Substitutions in a minibinder against ribonuclease VapC

The surface considered here, on the bacterial ribonuclease VapC, is formed by several helices and their adjoining loops, and it mixes nonpolar side chains with charged ones. A 90-residue minibinder was varied against this protein. All structures and outcomes below are computational predictions, and none was checked by experiment.

Target sequence: MILLDTSVWINLFKRNTHFMLKEENLPVVVTCPIVIQEVLQGIKDDHTHSKIRTSMTSFPCLDVNIPLERFIQAAALYRLARKKGLTIRSSSDCLIAAIAIHHAVPVMHIDRDFDILSKISALEILKKF

Starting binder sequence: DEEEFNKLSFEEKVEYFKKAAKKFYEVLRSGSSEALSKYISKNKDDYEFFKRHLSDLFELLKKLLAEFYNDDDDDDDARLRLRRRRRRRR

Predicted structure:
């Protein structure tokens, strides 16, 4: 399984996408509630929003009900980065990372926060397929 | 039956996909690569059907999101707003 961060979803849909997502890799793609929220919150057209919501929720979702322990683990990741003099730009990246670590699933991303998080934790990352 | 599938509404196609994919995702969530390999080898026709319709669903998602997010504005502020992790306005 591979957790696609929001940055990857957005890049995949650009004209000059950085990623080559092969048909053979689609079955192992997963989401989480934070990624779904971040994609959906940017869509203003109700009709488009409804179709994208239905499509994205058809993918497997890690921690569809996020337990408190994930938030505590996310806070610990943020604190650890600060103690090492590293700046995490987004606290939600810590939550995505905590979910990925708990499920032993790599995160595919184009965001430096995940690079930092992988250096200080068990987080596995992928830059491409 | 591909002709019959193509007559379905978008929502009906998604529900059909979810039914076809249910067992595959249950095996995938187990985390066992051995169990996944066994499932695929025993269910090749179902797996190929699943892959084809997942590819169709992903292409539809690409089209919908490309219309909404495919902006020629390449500055860093636009990328940050697209993520919208902490705030909706900038």
């Amino acid at each position: 399984m591979i957790l696609l961060d929001t940055s990857v979803w957005i890049n995949l849909f650009k004209r000059n996408t950085h990623f080559m997502l092969k048909e053979e890799n689609l079955p192992v793609v997963v989401t989480c509630p934070i990624v779904i929220q971040e994609v959906l919150q940017g869509i203003k057209d109700d009709h488009t929003h409804s179709k994208i919501r239905t499509s994205m929720t058809s993918f497997p979702c890690l921690d569809v009900n996020i337990p408190l322990e994930r938030f505590i683990q996310a806070a610990a990741l943020y604190r650890l980065a600060r103690k090492k003099g590293l700046t995490i730009r987004s606290s939600s990246d810590c939550l995505i990372a905590a979910i990925a670590i708990h499920h032993a699933v790599p995160v595919m991303h184009i965001d430096r926060d995940f690079d930092i998080l992988s250096k200080i934790s068990a987080l596995e990352i992928l830059k491409k397929f | 039956d591909e002709e019959e599938f193509n007559k379905l509404s978008f929502e009906e196609k998604v529900e059909y996909f979810k039914k076809a994919a249910k067992k595959f995702y249950e095996v995938l969530r187990s985390g066992s690569s051995e169990a996944l390999s066994k499932y695929i080898s025993k269910n090749k026709d179902d797996y190929e059907f699943f892959k084809r319709h997942l590819s169709d669903l992903f292409e539809l998602l690409k089209k919908l999101l490309a219309e909404f997010y495919n902006d020629d504005d390449d500055d860093d502020d636009a990328r940050l707003r697209l993520r919208r992790r902490r705030r909706r306005r900038r």

Each candidate was made from, and compared with, the current lead, meaning the best design up to that point. Substitutions always refer to the binder. The starting design served as the first lead, although it could not be placed reliably on the target.

(1) The first candidate combined S55K and F58M in helix 3, where neither original residue had assignable contacts. The predicted effect on binding was about neutral, and the starting design was retained. The candidate also lacked a reliable placement, leaving no contacts to interpret.

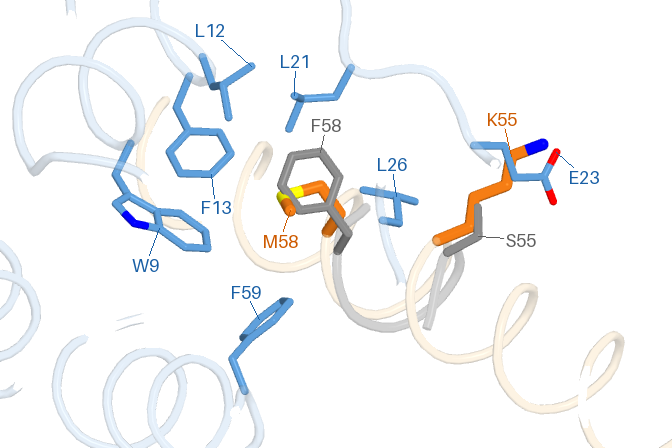
S55K and F58M are shown near target W9, L12, F13, L21, E23 and F59, with old side chains in gray, new ones in orange and target residues in blue. Each close-up shows one of several predicted models, with close polar atoms joined by dashes; only those that persist from model to model count as bonds in the text.

(2) L65A in helix 3 was paired with Y69F in the following loop, again with no earlier contacts to assign. Under these substitutions, predicted affinity moved upward, and the candidate became the current lead. A defined complex emerged, with A65 against target F13 and F69 among target I10, F13, G42 and I43. Removing the tyrosine hydroxyl plausibly suited this nonpolar patch, and alanine may have allowed a closer approach, but their contributions were not separated.

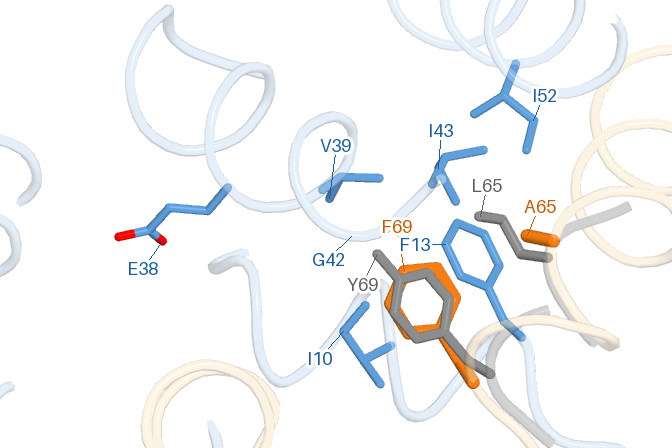
L65A and Y69F are shown with target I10, F13, G42 and I43.

(3) L64F enlarged a helix 3 residue that lay against target K51 and I52. Swapped into the current lead, it impaired predicted binding and was dropped. The binder no longer adopted a dependable pose, suggesting that a rigid ring fitted this site less well than leucine.

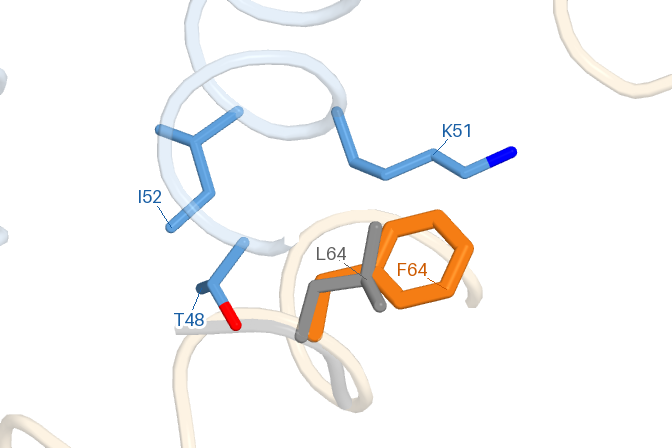
L64F is shown with target T48, K51 and I52.

(4) Y25M altered a helix 2 residue touching target P60, while F69L altered the loop residue contacting target I10, F13, G42 and I43. Owing to this pair, the modelled complex weakened greatly, and neither substitution was kept. No reliable pose remained. Either aromatic ring may have supplied a broad contact face that its replacement could not.

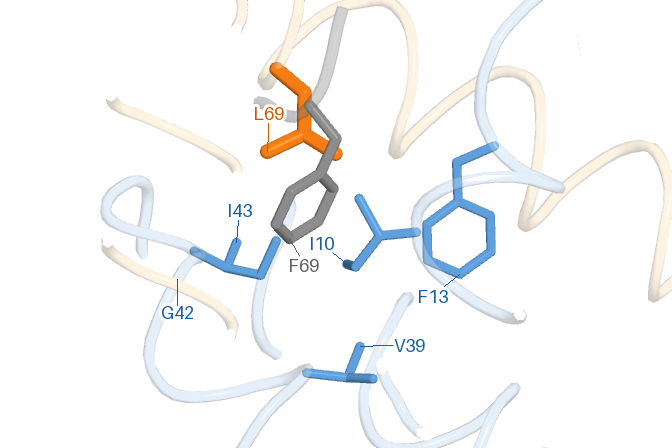
F69L is overlaid on the earlier pose, beside target I10, F13, G42 and I43.

(5) R52K in helix 3 accompanied A78R in helix 4. R52 made a backbone hydrogen bond to target E23, and A78 had no steady contact. Once both were introduced, the predicted interaction persisted essentially unaltered, so the current lead stood. K52 kept the bond, as expected for a main-chain contact, and R78 found no steady partner. Binder R83 gained salt bridges to target D5, E38 and D93 without evident benefit.

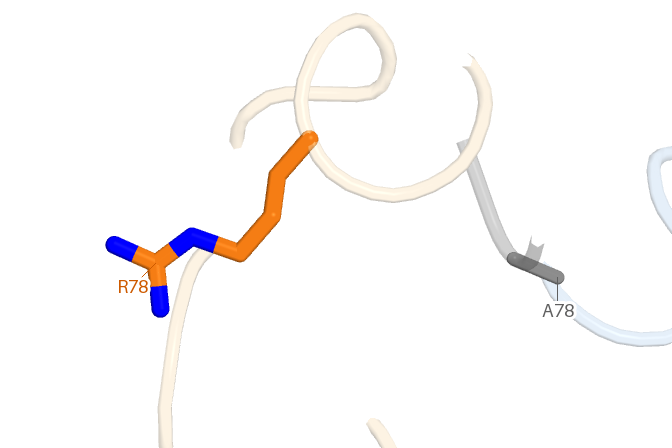
A78R is shown with the old binder overlaid on the new pose and no target residue close enough to draw.

(6) F24V shortened a helix 2 residue resting on target P27, and L61Y changed a helix 3 residue contacting target W9, F13, I52, S55 and M56. The predicted effect was unfavorable for binding, and the pair was discarded. Placement became uncertain. A larger, more polar tyrosine may have disturbed the mostly nonpolar site around binder L61, although this candidate did not isolate either substitution.

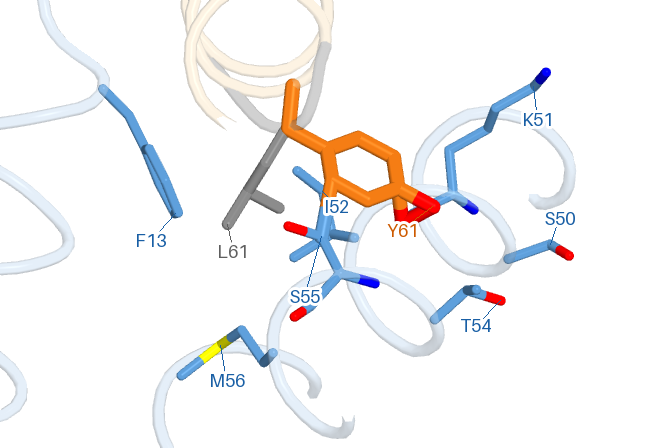
L61Y is shown with target F13, I52, S55 and M56.

(7) F10N and L28A both lay in helix 2, where F10 touched target K51 and T54, and L28 touched target M1 and V28. Under this pair, computed affinity moved downward, and the current lead was retained. The model could not position the binder with confidence, possibly because nonpolar contact had been removed toward both ends of the helix.

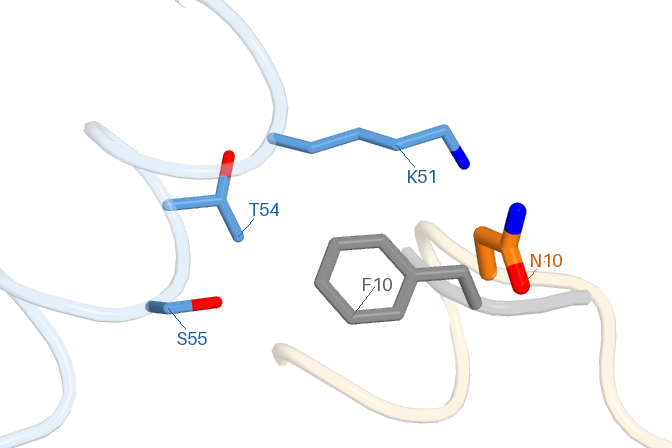
F10N is overlaid on the earlier pose, beside target K51, T54 and S55.

(8) A21H in helix 2 and R79H in helix 4 replaced residues without steady target contacts. Swapped into the current lead, they boosted predicted binding and were carried forward. The pose shifted, and H21 settled against target P27, F59 and P60 while hydrogen-bonding to the backbone of target L26, P27 and S58. Binder K18 also reached target T57, and binder Y25 reached target V30 and L62. Since H79 made no steady contact, H21 was the likelier contributor, offering both a ring and polar atoms where alanine had neither.

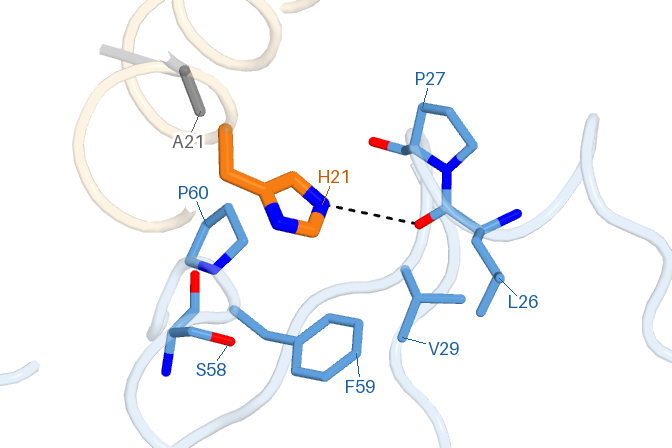
A21H is shown with target L26, P27, S58, F59 and P60.

(9) V14A trimmed a helix 2 residue touching target T54, and R86K changed a tail residue with no steady partner. With these substitutions, the modelled complex stayed about as strong as before, and they were not adopted. A14 only grazed target T54 and S58, K86 remained unengaged, and binder R88 met target R89. The valine's extra bulk appeared to matter little.

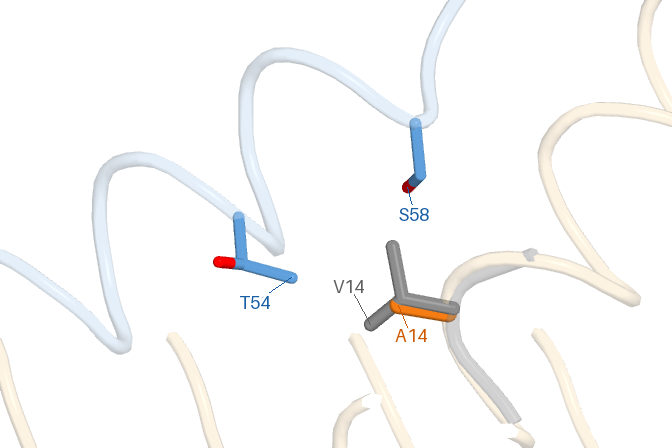
V14A is shown with target T54 and S58.

(10) L64F was combined with the loop substitution N70G. L64 contacted target K51 and I52, while N70 lay against target K14 and hydrogen-bonded to the backbone of target F13 and R15. Once the pair was introduced, the predicted interaction weakened, and the candidate was set aside. F64 touched only target K51, G70 had no steady contact, and binder F69 lost target G42. The missing hydrogen bonds may have contributed, but L64F had already been unfavorable alone.

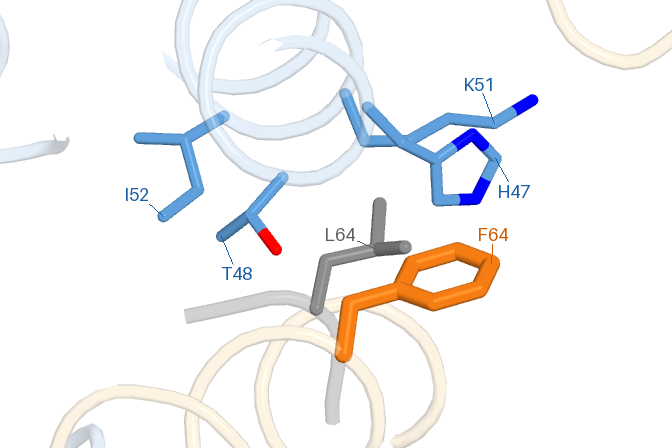
L64F is shown with target H47, T48, K51 and I52.

(11) H21F replaced the histidine that hydrogen-bonded to the target backbone and touched target P27, F59 and P60. F68R replaced a helix 3 residue contacting target I43, D45 and T48. The predicted effect was strongly unfavorable for binding, and both were rejected. No dependable pose was obtained. Phenylalanine cannot reproduce histidine's side-chain hydrogen bonds, and arginine may have been repelled by nearby target K44, so either could have been responsible.

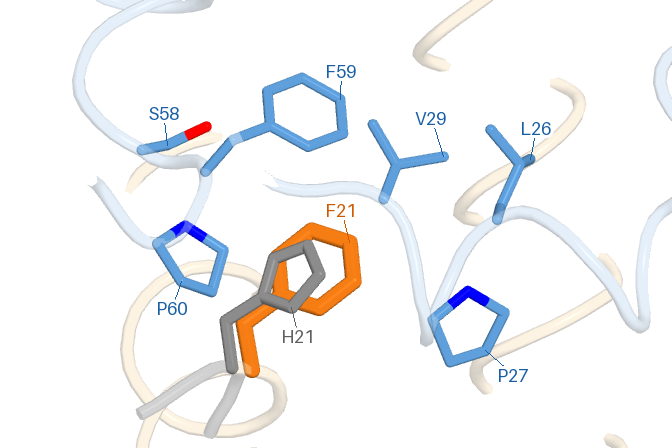
H21F is shown with target L26, P27, S58, F59 and P60.

(12) F24V was made alone, at the helix 2 position resting on target P27. Under this substitution, predicted affinity moved upward, giving a new lead. V24 only brushed target P27 and V28. Binder L57 gained contact with target S55, binder K18 lost target T57, and binder Y25 lost target V30. Binder E48 also ceased to lie near the like-charged target E23, so the smaller side chain may have let the helices settle with less repulsion. The result pointed toward L61Y as the liability in candidate 6, although the lead had since changed.

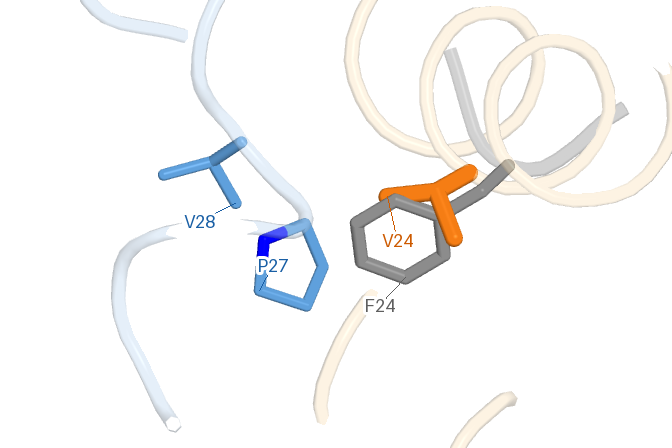
F24V is shown with target P27 and V28.

(13) A66S and F68D lay near the end of helix 3. A66 lightly touched target F13, and F68 contacted target I43, K44, D45 and T48. Swapped into the current lead, the pair boosted computed binding and was kept. S66 only skimmed target F13 and R15, whereas D68 stayed against target I43 and K44 and hydrogen-bonded to the backbone of target K44 and D45. A carboxylate pairs well with backbone amides, which may explain the gain, though D68 was not tested alone and contacts elsewhere also rearranged.

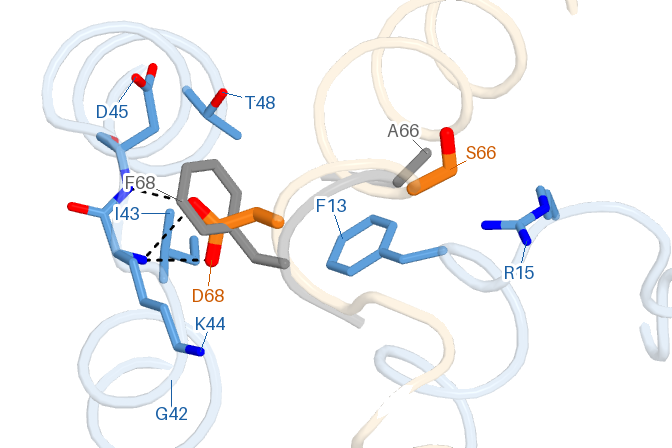
A66S and F68D are shown with target F13, R15, I43, K44 and D45.

(14) K51Y and K62E replaced lysines in helix 3. Binder K51 lay along target E23, E24 and P27, and binder K62 along target F13 and R15. Owing to these substitutions, the predicted complex weakened sharply, and the current lead stood. The binder could no longer be placed reliably. Charge offered a plausible reason, since one change removed a positive group beside target glutamates and the other reversed a charge, although glutamate near target R15 was not an obvious mismatch.

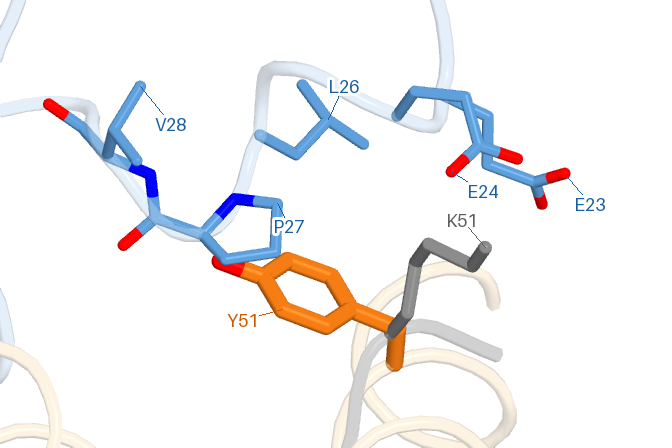
K51Y is overlaid on the earlier pose, beside target E23, E24 and P27.

(15) D71S changed a loop residue with no steady contact, and R83L a helix 4 residue that just reached target E38. Once they were introduced, the predicted interaction persisted at about the same strength, and neither was retained. The pose shifted, L83 met target I10, and S71 stayed unengaged. Binder R86 formed salt bridges with target D93 and D111, but binder F69 lost target I10 and binder L64 lost a backbone hydrogen bond to target T48. These changes may have offset one another.

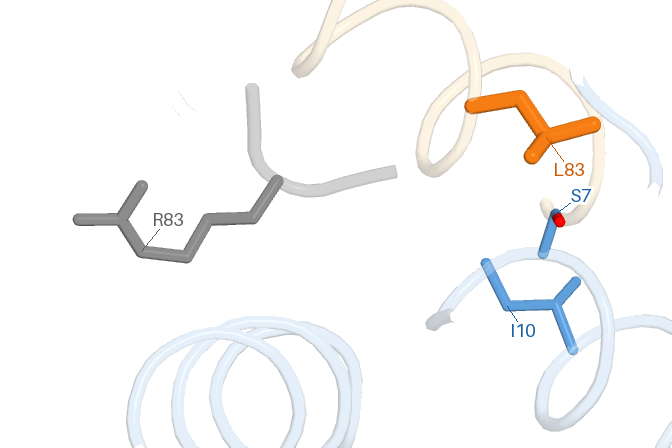
R83L is shown with target S7 and I10, the old binder overlaid on the new pose.

(16) H21G removed the side chain contacting target P27, F59 and P60, and F50M changed a helix 3 residue also touching target P27. The computed effect was highly unfavorable for binding, and the candidate was dropped. Its placement was unreliable. Losing both rings probably reduced packing around the target's proline, and glycine may also have destabilized helix 2.

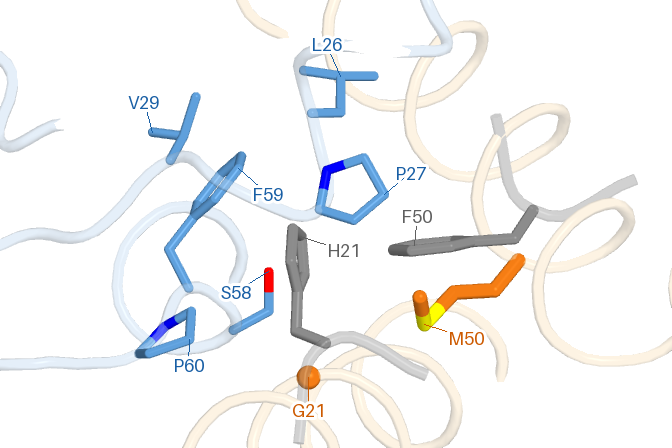
H21G and F50M are shown with target L26, P27, F59 and P60.

(17) L57F and E59K were made in helix 3, where L57 touched target S55 and E59 had no steady partner. Under this pair, predicted affinity moved upward, and the candidate became the current lead. F57 remained on target S55, and K59 made no steady contact. Binder V14 gained target S55 and binder F58 gained target L21, while binder L54 lost target F59. The larger ring may have improved the seating of the helices, but an effect of the charge reversal could not be excluded.

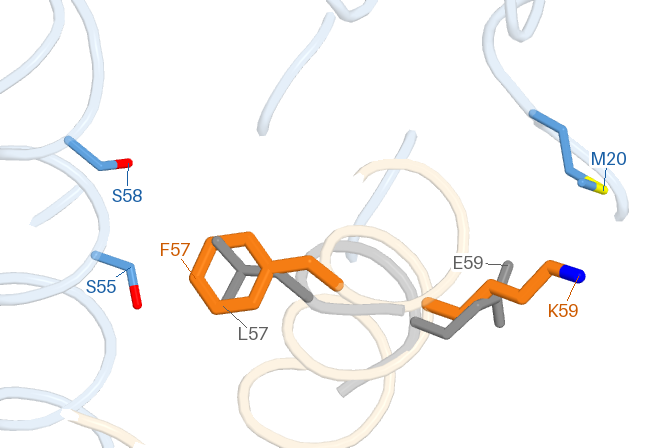
L57F and E59K are shown with target M20, S55 and S58.

(18) F57A removed the ring lying against target S55. Swapped into the current lead, it severely impaired predicted binding and was rejected. A57 still touched target S55, but the pose shifted. Binder F10 lost target K51, and binder V14 lost target T54 and S55. New contacts from binder H53 and L54 around target S58 did not compensate. Bulk at position 57 therefore appeared to support the orientation that held helix 2 against the target.

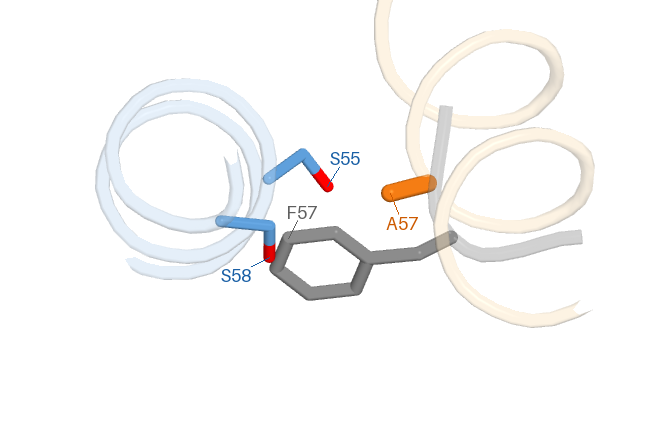
F57A is shown with target S55 and S58, the old binder overlaid on the new pose.

(19) R81P replaced a helix 4 arginine that formed salt bridges with target D5, E38, D93 and D111. With this substitution, the modelled complex stayed about as strong as before, and the current lead was retained. P81 had no steady contact, while binder K62 gained a hydrogen bond to the backbone of target T17. Tolerance of both the lost bridges and a helix-breaking proline suggested that this segment contributed little.

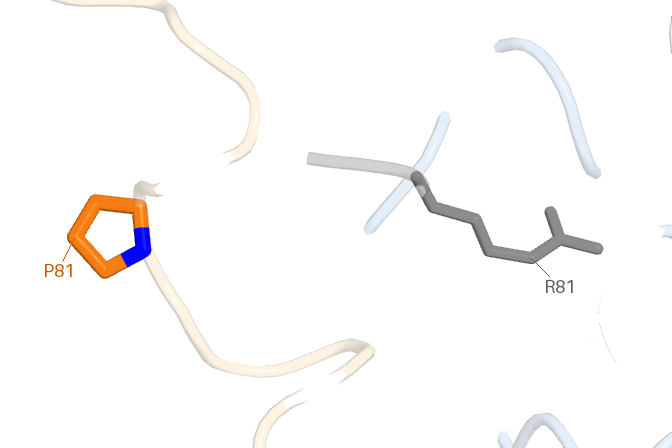
R81P is shown with the old binder overlaid on the new pose and no target residue close enough to draw.

The best design overall was candidate 17, carrying A21H, F24V, L57F, E59K, L65A, A66S, F68D, Y69F and R79H. It was predicted to bind far better than the starting design, through a confidently modelled interface.

Final binder sequence: DEEEFNKLSFEEKVEYFKKAHKKVYEVLRSGSSEALSKYISKNKDDYEFFKRHLSDFFKLLKKLASEDFNDDDDDDDAHLRLRRRRRRRR

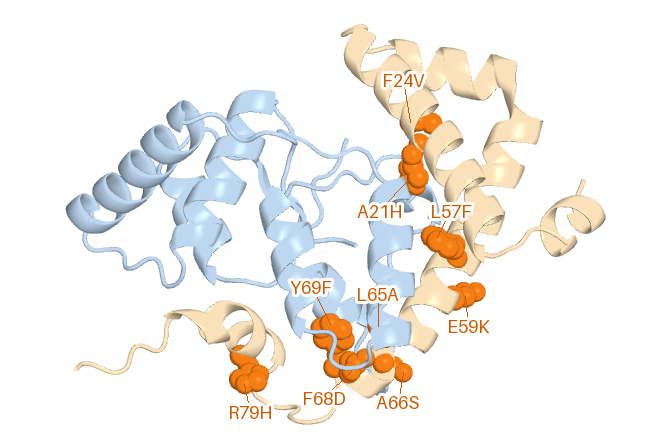
The whole final complex is shown with the target in pale blue, the binder in pale orange and side chains that differ from the start as orange spheres.

The predictions favored an interface carried by binder helices 2 and 3 and the following loop. Its nonpolar contacts included F69 at target I10, F13, G42 and I43, a small A65 against target F13, and F58 and L61 on neighboring hydrophobic surface. Single substitutions gave the clearest preferences: phenylalanine over alanine at binder position 57, but valine at 24 and leucine at 64 over phenylalanine. Paired substitutions suggested, less firmly, that binder H21, D68 and N70 were useful for hydrogen-bonding to the target backbone, and that binder K51 and K62 were best preserved.

The predictions disfavored combinations that removed those polar groups, stripped the rings from binder F10, Y25, F50 or F69, shortened binder L28, or placed tyrosine at 61 or arginine at 68. Salt bridges from the binder's arginine-rich end to target D5, E38, D93 and D111 came and went with little predicted effect. What the models favored on this surface was well-fitted nonpolar packing, supported by hydrogen bonds to the target backbone.